Side-chain swaps in an antibody Fv against E. coli CutA

The target is the divalent-cation tolerance protein CutA from Escherichia coli: MLDEKSSNTASVVVLCTAPDEATAQDLAAKVLAEKLAACATLIPGATSLYYWEGKLEQEYEVQMILKTTVSHQQALLECLKSHHPYQTPELLVLPVTHGDTDYLSWLNASLR

The starting Fv, numbered sequentially along each chain, is: VH: QITLKESGPTLVKPTQTLTLTCTVSGFSLTSNYVHWIRQPPGKALEWLGVIFRSGDTRYNAAFMSRLTITKDNSKNQVVLTMNNMDPVDTATYYCARYRLTNPGLDYWGQGTLVTVSS VL: DIQMTQSPSSLSASVGDRVTITCKASQDISKNLAWYQQKPGKAPKLLIYDASTRATGVPDRFSGSGYGTDFTFTISSLQPEDIATYFCQQTYKQPFTFGQGTKLEIK

The two are predicted to dock like this:
Amino acid sequence: MLDEKSSNTASVVVLCTAPDEATAQDLAAKVLAEKLAACATLIPGATSLYYWEGKLEQEYEVQMILKTTVSHQQALLECLKSHHPYQTPELLVLPVTHGDTDYLSWLNASLR
Amino acid sequence: QITLKESGPTLVKPTQTLTLTCTVSGFSLTSNYVHWIRQPPGKALEWLGVIFRSGDTRYNAAFMSRLTITKDNSKNQVVLTMNNMDPVDTATYYCARYRLTNPGLDYWGQGTLVTVSS
Amino acid sequence: DIQMTQSPSSLSASVGDRVTITCKASQDISKNLAWYQQKPGKAPKLLIYDASTRATGVPDRFSGSGYGTDFTFTISSLQPEDIATYFCQQTYKQPFTFGQGTKLEIK
Repeated sequence: MLDEKSSNTASVVVLCTAPDEATAQDLAAKVLAEKLAACATLIPGATSLYYWEGKLEQEYEVQMILKTTVSHQQALLECLKSHHPYQTPELLVLPVTHGDTDYLSWLNASLR
Repeated sequence: QITLKESGPTLVKPTQTLTLTCTVSGFSLTSNYVHWIRQPPGKALEWLGVIFRSGDTRYNAAFMSRLTITKDNSKNQVVLTMNNMDPVDTATYYCARYRLTNPGLDYWGQGTLVTVSS
Repeated sequence: DIQMTQSPSSLSASVGDRVTITCKASQDISKNLAWYQQKPGKAPKLLIYDASTRATGVPDRFSGSGYGTDFTFTISSLQPEDIATYFCQQTYKQPFTFGQGTKLEIK
């Protein structure tokens, strides 16, 4: 029972890729301004490899790592998808199982 | 001074393809998004789609099957192509600038009325 | 699609009056709402974005408020040049739909 209430404030990391740094910065600025994420880390120089319709595709991308909570993740995912240039962008939620107490307190206080 | 201007034919026959060019000045297509919107006479504005600074596009699903937006950054041009025009597509067509951090269409072209009629 | 419903469809007011127009979204859009003014024969002009932030150069008499589904646009003291149709637009998710408009006339 108590775990369900702490699960709603539990931290998550959202992975999202963008076609270039400028796009990643636009998306990050948007979600930070709306307080849907506390932090967005942008890692340029990613190469994504995958099969699509039988062909190996290669894309150069920017990896975004966004920190938010379970209670904000739906709104964050919807905002990213609606403003993303890709029709089906990478949007993956990873739970944070443990974290530094001071950092997690800051994360939660940065959100709406 | 930021401007956008739509150009292309004002009369199109049913089933034909419409091509409109939006020529922009005072800003770069590599730093800004451009949206296409239309307004049937006396009716609400309809959002058609957007071309991102990356060159990727997103379209209103209602028009997706017949709508293409492209651009040429060096020519400062954004091009709307809409296939299989019908009289219900009669509208004033606008291009407008958008920036995600100030979410609104802050500069619009003057619009061009496209009439679809035999 | 998110439906945007404006009220009233039209209204008449006198110079100096306070004018209020409302816009209702069919689902929660947070603060993601813009207001536009469209004078006859002209393109729309952005007045307000993010529900309450005035665009550059927009006079103080224009204001907006609201969050979630219910939004209000106000002209604090109507001027003759404010004759126009006013539209809201949700900027929350695509398609970025517009309200049907409110035609404002001077008595």

All structures and binding effects here are computed rather than measured, so they may be mistaken.

Trial 1 swaps Y to T at heavy-chain position 98 and is predicted to bind far more weakly than the start, which remains the baseline. The tyrosine only grazes target H83, yet with threonine the Fv cannot be placed reliably. That contact hardly explains the loss, so perhaps the ring supports the shape of CDR-H3.

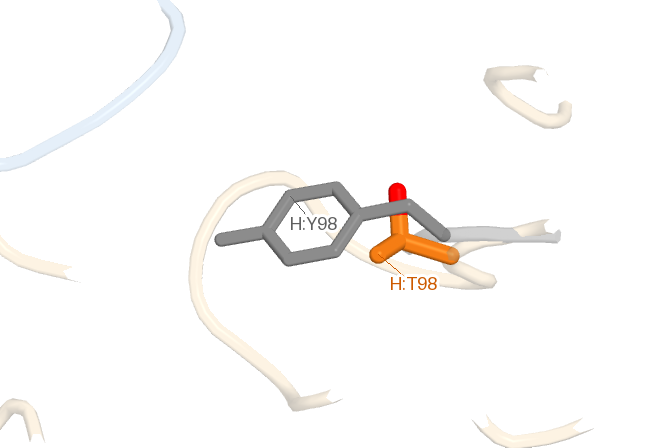
Heavy-chain Y (gray) to T (orange) at position 98, with the old binder laid onto the new pose and no target residue (otherwise blue) near enough to draw. These views use one predicted model apiece and draw its polar contacts as dashes; the text goes by what most predictions agree on, which may be fewer bonds.

Trial 2 combines R to Y at heavy-chain position 58, L to W at heavy-chain 100 and K to Y at light-chain 93. Predicted affinity is far lower. In the baseline, R58 hydrogen-bonds to the target backbone at K81, H84 and Y86, L100 nestles against target D26, L27, K30 and H83, and K93 just brushes target S82. The aromatics may be too bulky, but the variant has no trustworthy pose and no single swap can be blamed.

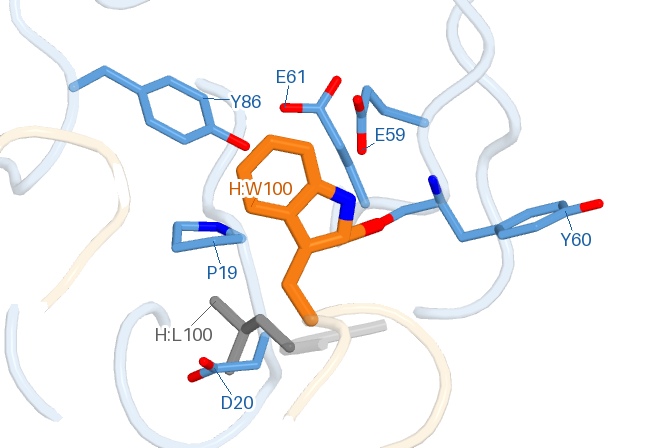
Heavy-chain L to W at position 100, old binder overlaid on the new pose, with target P19, D20, E59, Y60, E61 and Y86.

Trial 3, R to K at heavy-chain position 58, leaves predicted affinity about level and is not kept. Lysine gives up contact with target P85 but retains the backbone bonds to K81, H84 and Y86, suggesting that either positively charged donor suits this loop.

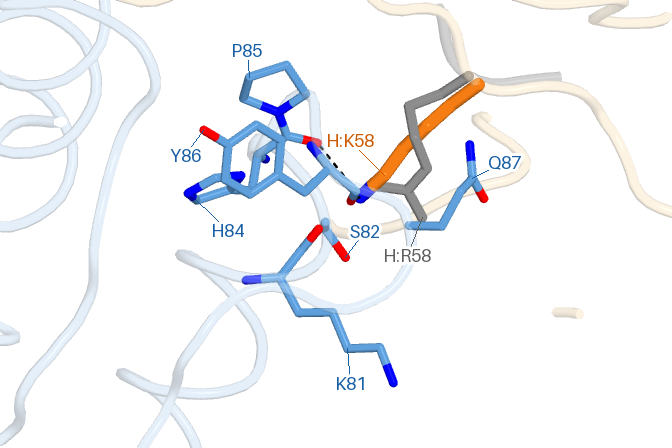
Heavy-chain R to K at position 58, with target K81, S82 and H84 through Q87.

Trial 4 changes Q to K at light-chain position 27 and is essentially tied by the score, so the baseline stays. Glutamine has no steady partner, whereas lysine forms a salt bridge with target E78. Light-chain Y92 loses its hydrogen bond to that same glutamate, which may cancel the gain.

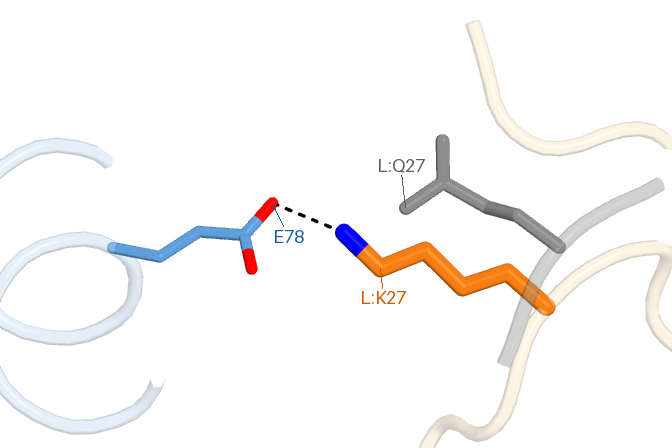
Light-chain Q to K at position 27, with target E78.

Trial 5 makes the heavy-chain swaps Y to K at position 33, R to L at 53 and R to L at 58, which together are predicted to weaken binding greatly. In the baseline, Y33 hydrogen-bonds to target D26 and R53 forms a salt bridge with it. Leucine side chains cannot reproduce the polar bonds of either arginine, a plausible cause, though no credible pose emerges to check.

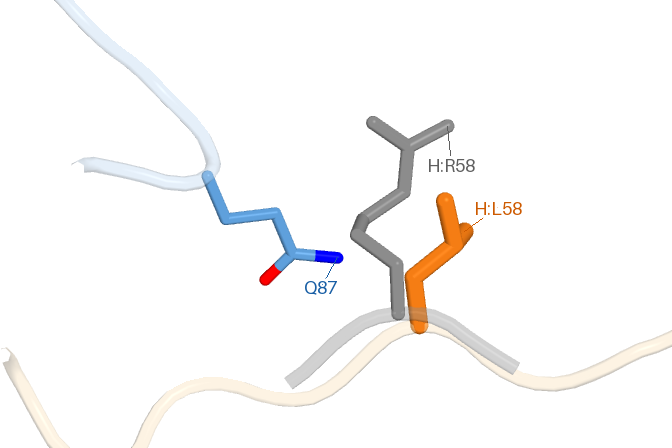
Heavy-chain R to L at position 58, old binder overlaid on the new pose, with target Q87.

Trial 6 swaps R to Y at heavy-chain position 53, with little change in predicted affinity, and is set aside. The salt bridge to target D26 becomes a hydrogen bond, and packing extends to target T23. A charge here appears dispensable.

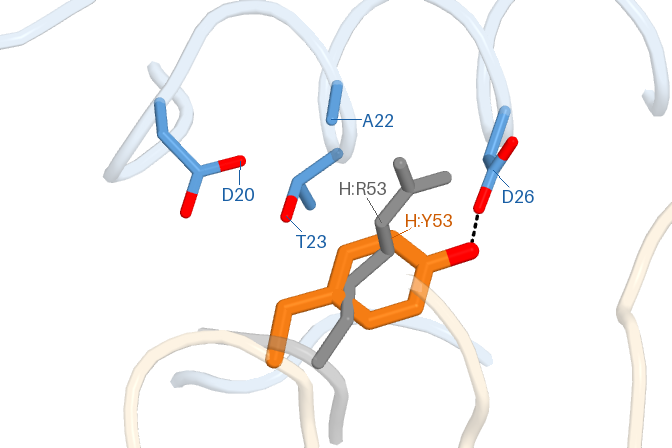
Heavy-chain R to Y at position 53, with target D20, A22, T23 and D26.

Trial 7, N to V at light-chain position 32, is predicted to bind more tightly and becomes the baseline. Asparagine hydrogen-bonds to target K30 and E34, while valine makes no lasting contact. Elsewhere, the backbone of heavy-chain L100 picks up target K30, and light-chain F96 settles against target S82. With other contacts lost too, the structure offers no clear explanation.

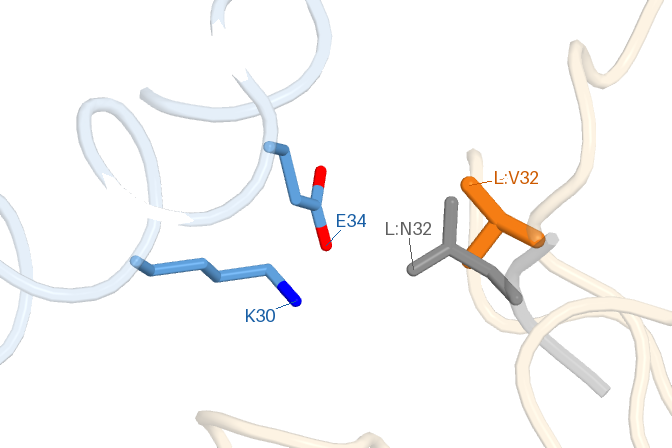
Light-chain N to V at position 32, with target K30 and E34.

Trial 8 brings together R to K at heavy-chain position 58, P to S at heavy-chain 103 and K to R at light-chain 31. It is probably inferior by the score and is dropped. S103 adds hydrogen bonds to target K30 and E34, and R31 a salt bridge to E34. However, K58 lacks arginine's packing against target P85 and Y86, and heavy-chain L100 lets go of target K30, losses that may outweigh the new bonds.

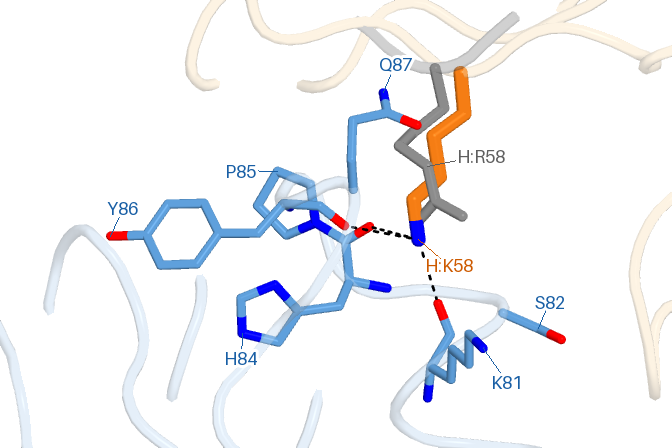
Heavy-chain R to K at position 58, shown with target K81, H84, P85, Y86 and Q87.

Trial 9 repeats P to S at heavy-chain position 103 and K to R at light-chain 31, now with Y to L at light-chain 92. The set is predicted to strengthen binding, and all three enter the baseline. Where proline only skims target K30, serine bonds to K30 and E34. R31 lies against target E34 and K35, which the lysine does not steadily reach. L92 extends the tyrosine's contact with target E78 to A75 and C79, small residues that plausibly suit an aliphatic partner. This trial alone cannot apportion credit.

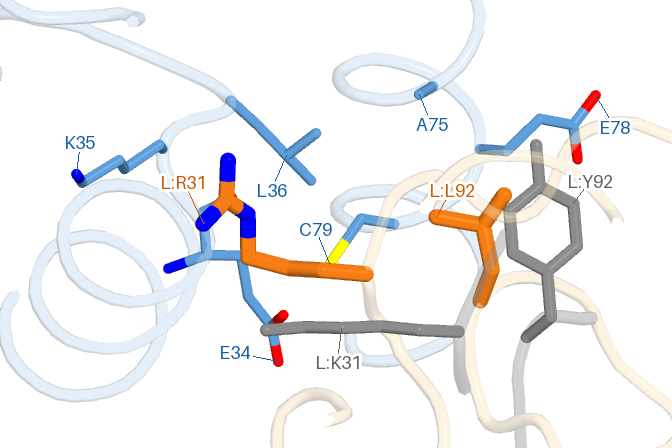
Light-chain Y to L at position 92 and K to R at 31, with target E34, K35, L36, A75, E78 and C79.

Trial 10 swaps Y to H at heavy-chain position 98, and predicted affinity is lower. In this baseline the tyrosine hydrogen-bonds to target K30 and rests on H83. The shorter histidine scarcely reaches either, and heavy-chain S103 loses its bonds to target K30 and E34. As with threonine, a smaller residue seems unable to stand in for tyrosine.

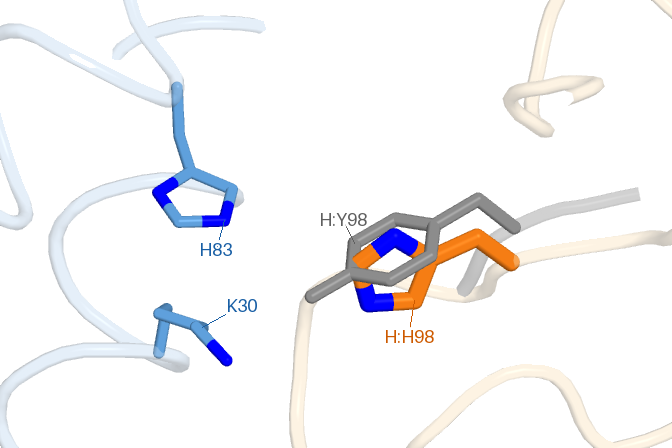
Heavy-chain Y to H at position 98, with target K30 and H83.

Trial 11 combines Y to N at heavy-chain position 33, D to Y at heavy-chain 56 and V to S at light-chain 32. It is predicted to bind about as tightly as the baseline, which stays. N33 loses target D26, Y56 spreads from target P85 onto P19 and Y86, and S32 trades packing against target E34 for a hydrogen bond. Heavy-chain Y98 and L100 also lose contacts, so gains and losses may balance.

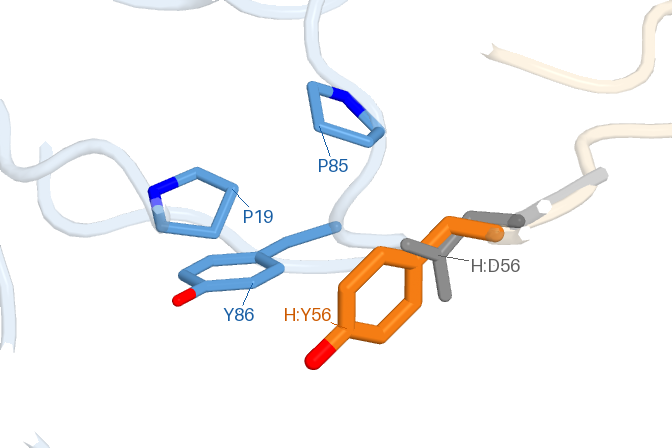
Heavy-chain D to Y at position 56, with target P19, P85 and Y86.

Trial 12, D to V at heavy-chain position 56, is neutral by the score and is not adopted. Both side chains lean on target P85, so the acid seems unnecessary. Heavy-chain Y33 comes away from target D26 without evident cost.

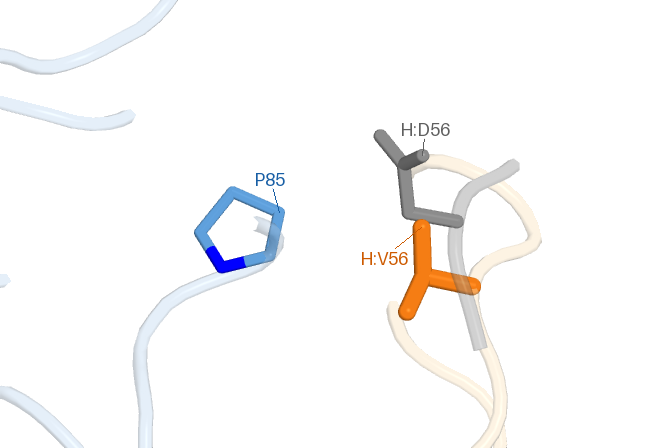
Heavy-chain D to V at position 56, with target P85.

Trial 13 returns to R to K at heavy-chain position 58. Predicted affinity is higher, and lysine joins the baseline. It keeps the backbone bonds to target K81, H84 and Y86 and loses a hydrogen bond to Q87, so the contacts do not explain the gain. The swap is neutral in trial 3, suggesting that context matters. This design also differs from trial 8 only by light-chain L92, which supports a benefit from that leucine in this background.

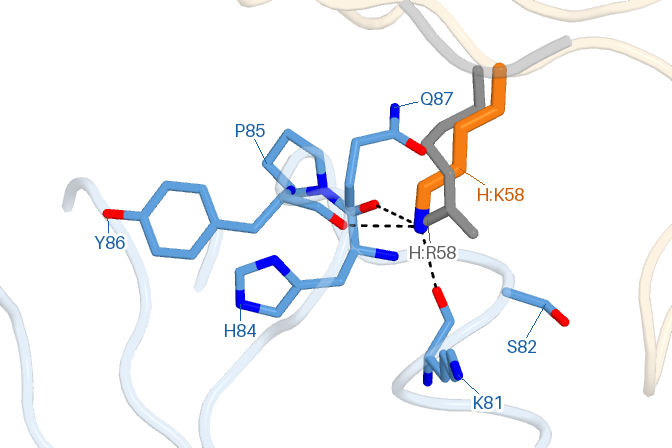
Heavy-chain R to K at position 58, beside target K81, S82 and H84 through Q87.

Trial 14 swaps F to M at heavy-chain position 52, S to Y at light-chain 30 and F to L at light-chain 96, and is predicted to bind far more weakly. Both phenylalanines press against target H83, and neither replacement does. Y30 gains packing against target L36, H72 and A75, apparently too little to compensate.

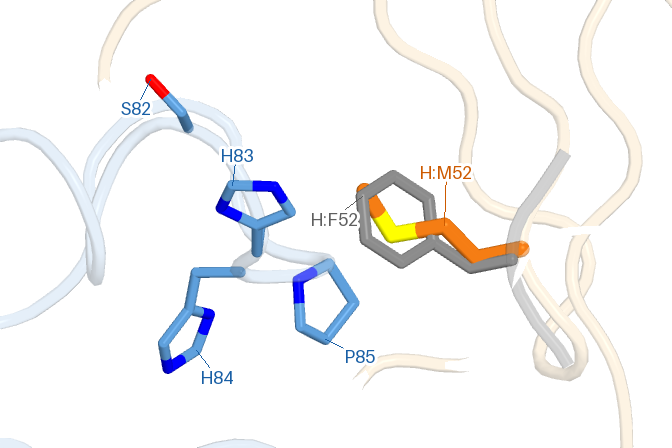
Heavy-chain F to M at position 52, with target S82, H83, H84 and P85.

Trial 15 makes only F to L at light-chain position 96, which is predicted to weaken binding. Leucine loses the ring's contact with target S82 and H83. The drop is smaller than in trial 14, suggesting that one or both of the other swaps add to the loss there.

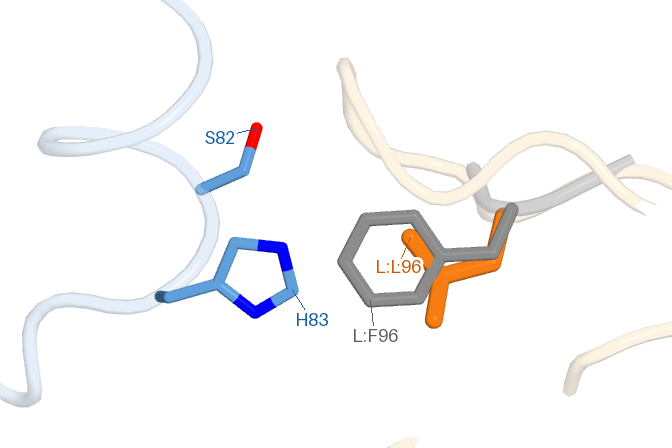
Light-chain F to L at position 96, with target S82 and H83.

The best design overall is the one from trial 13: VH: QITLKESGPTLVKPTQTLTLTCTVSGFSLTSNYVHWIRQPPGKALEWLGVIFRSGDTKYNAAFMSRLTITKDNSKNQVVLTMNNMDPVDTATYYCARYRLTNSGLDYWGQGTLVTVSS VL: DIQMTQSPSSLSASVGDRVTITCKASQDISRVLAWYQQKPGKAPKLLIYDASTRATGVPDRFSGSGYGTDFTFTISSLQPEDIATYFCQQTLKQPFTFGQGTKLEIK

It carries heavy-chain K58 and S103 with light-chain R31, V32 and L92. It is predicted to bind far more tightly than the start, with moderate confidence in the modelled interface.

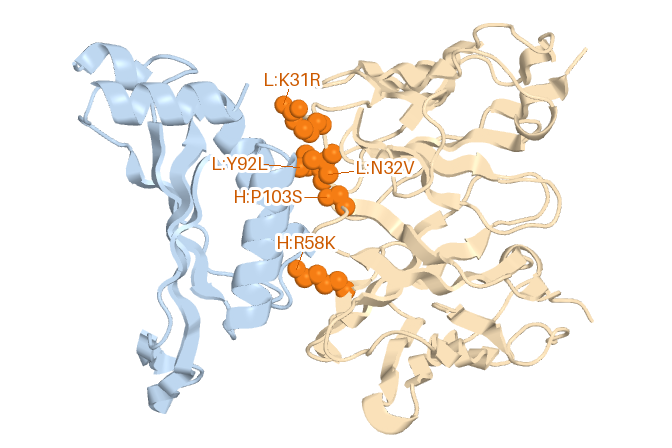
The final complex, with CutA pale blue, the Fv pale orange and side chains that differ from the start as orange spheres.

Against CutA, the predictions favor aromatic rings around target H83: heavy-chain Y98, light-chain F96 and possibly heavy-chain F52, which is never changed alone. They favor a long, positive donor at heavy-chain 58 for the target backbone at K81, H84 and Y86, preferably lysine in the final setting. Leucine suits light-chain 92, facing target A75 and C79, and valine is preferred to asparagine at light-chain 32. Heavy-chain S103 and light-chain R31 supply polar partners around target K30 and E34, and heavy-chain L100 supplies packing, though none is tested singly.

Heavy-chain 53 and 56 tolerate the single swaps tried. The predictions argue against shrinking the rings around target H83, replacing several central contact residues at once, or assuming that an extra salt bridge will help.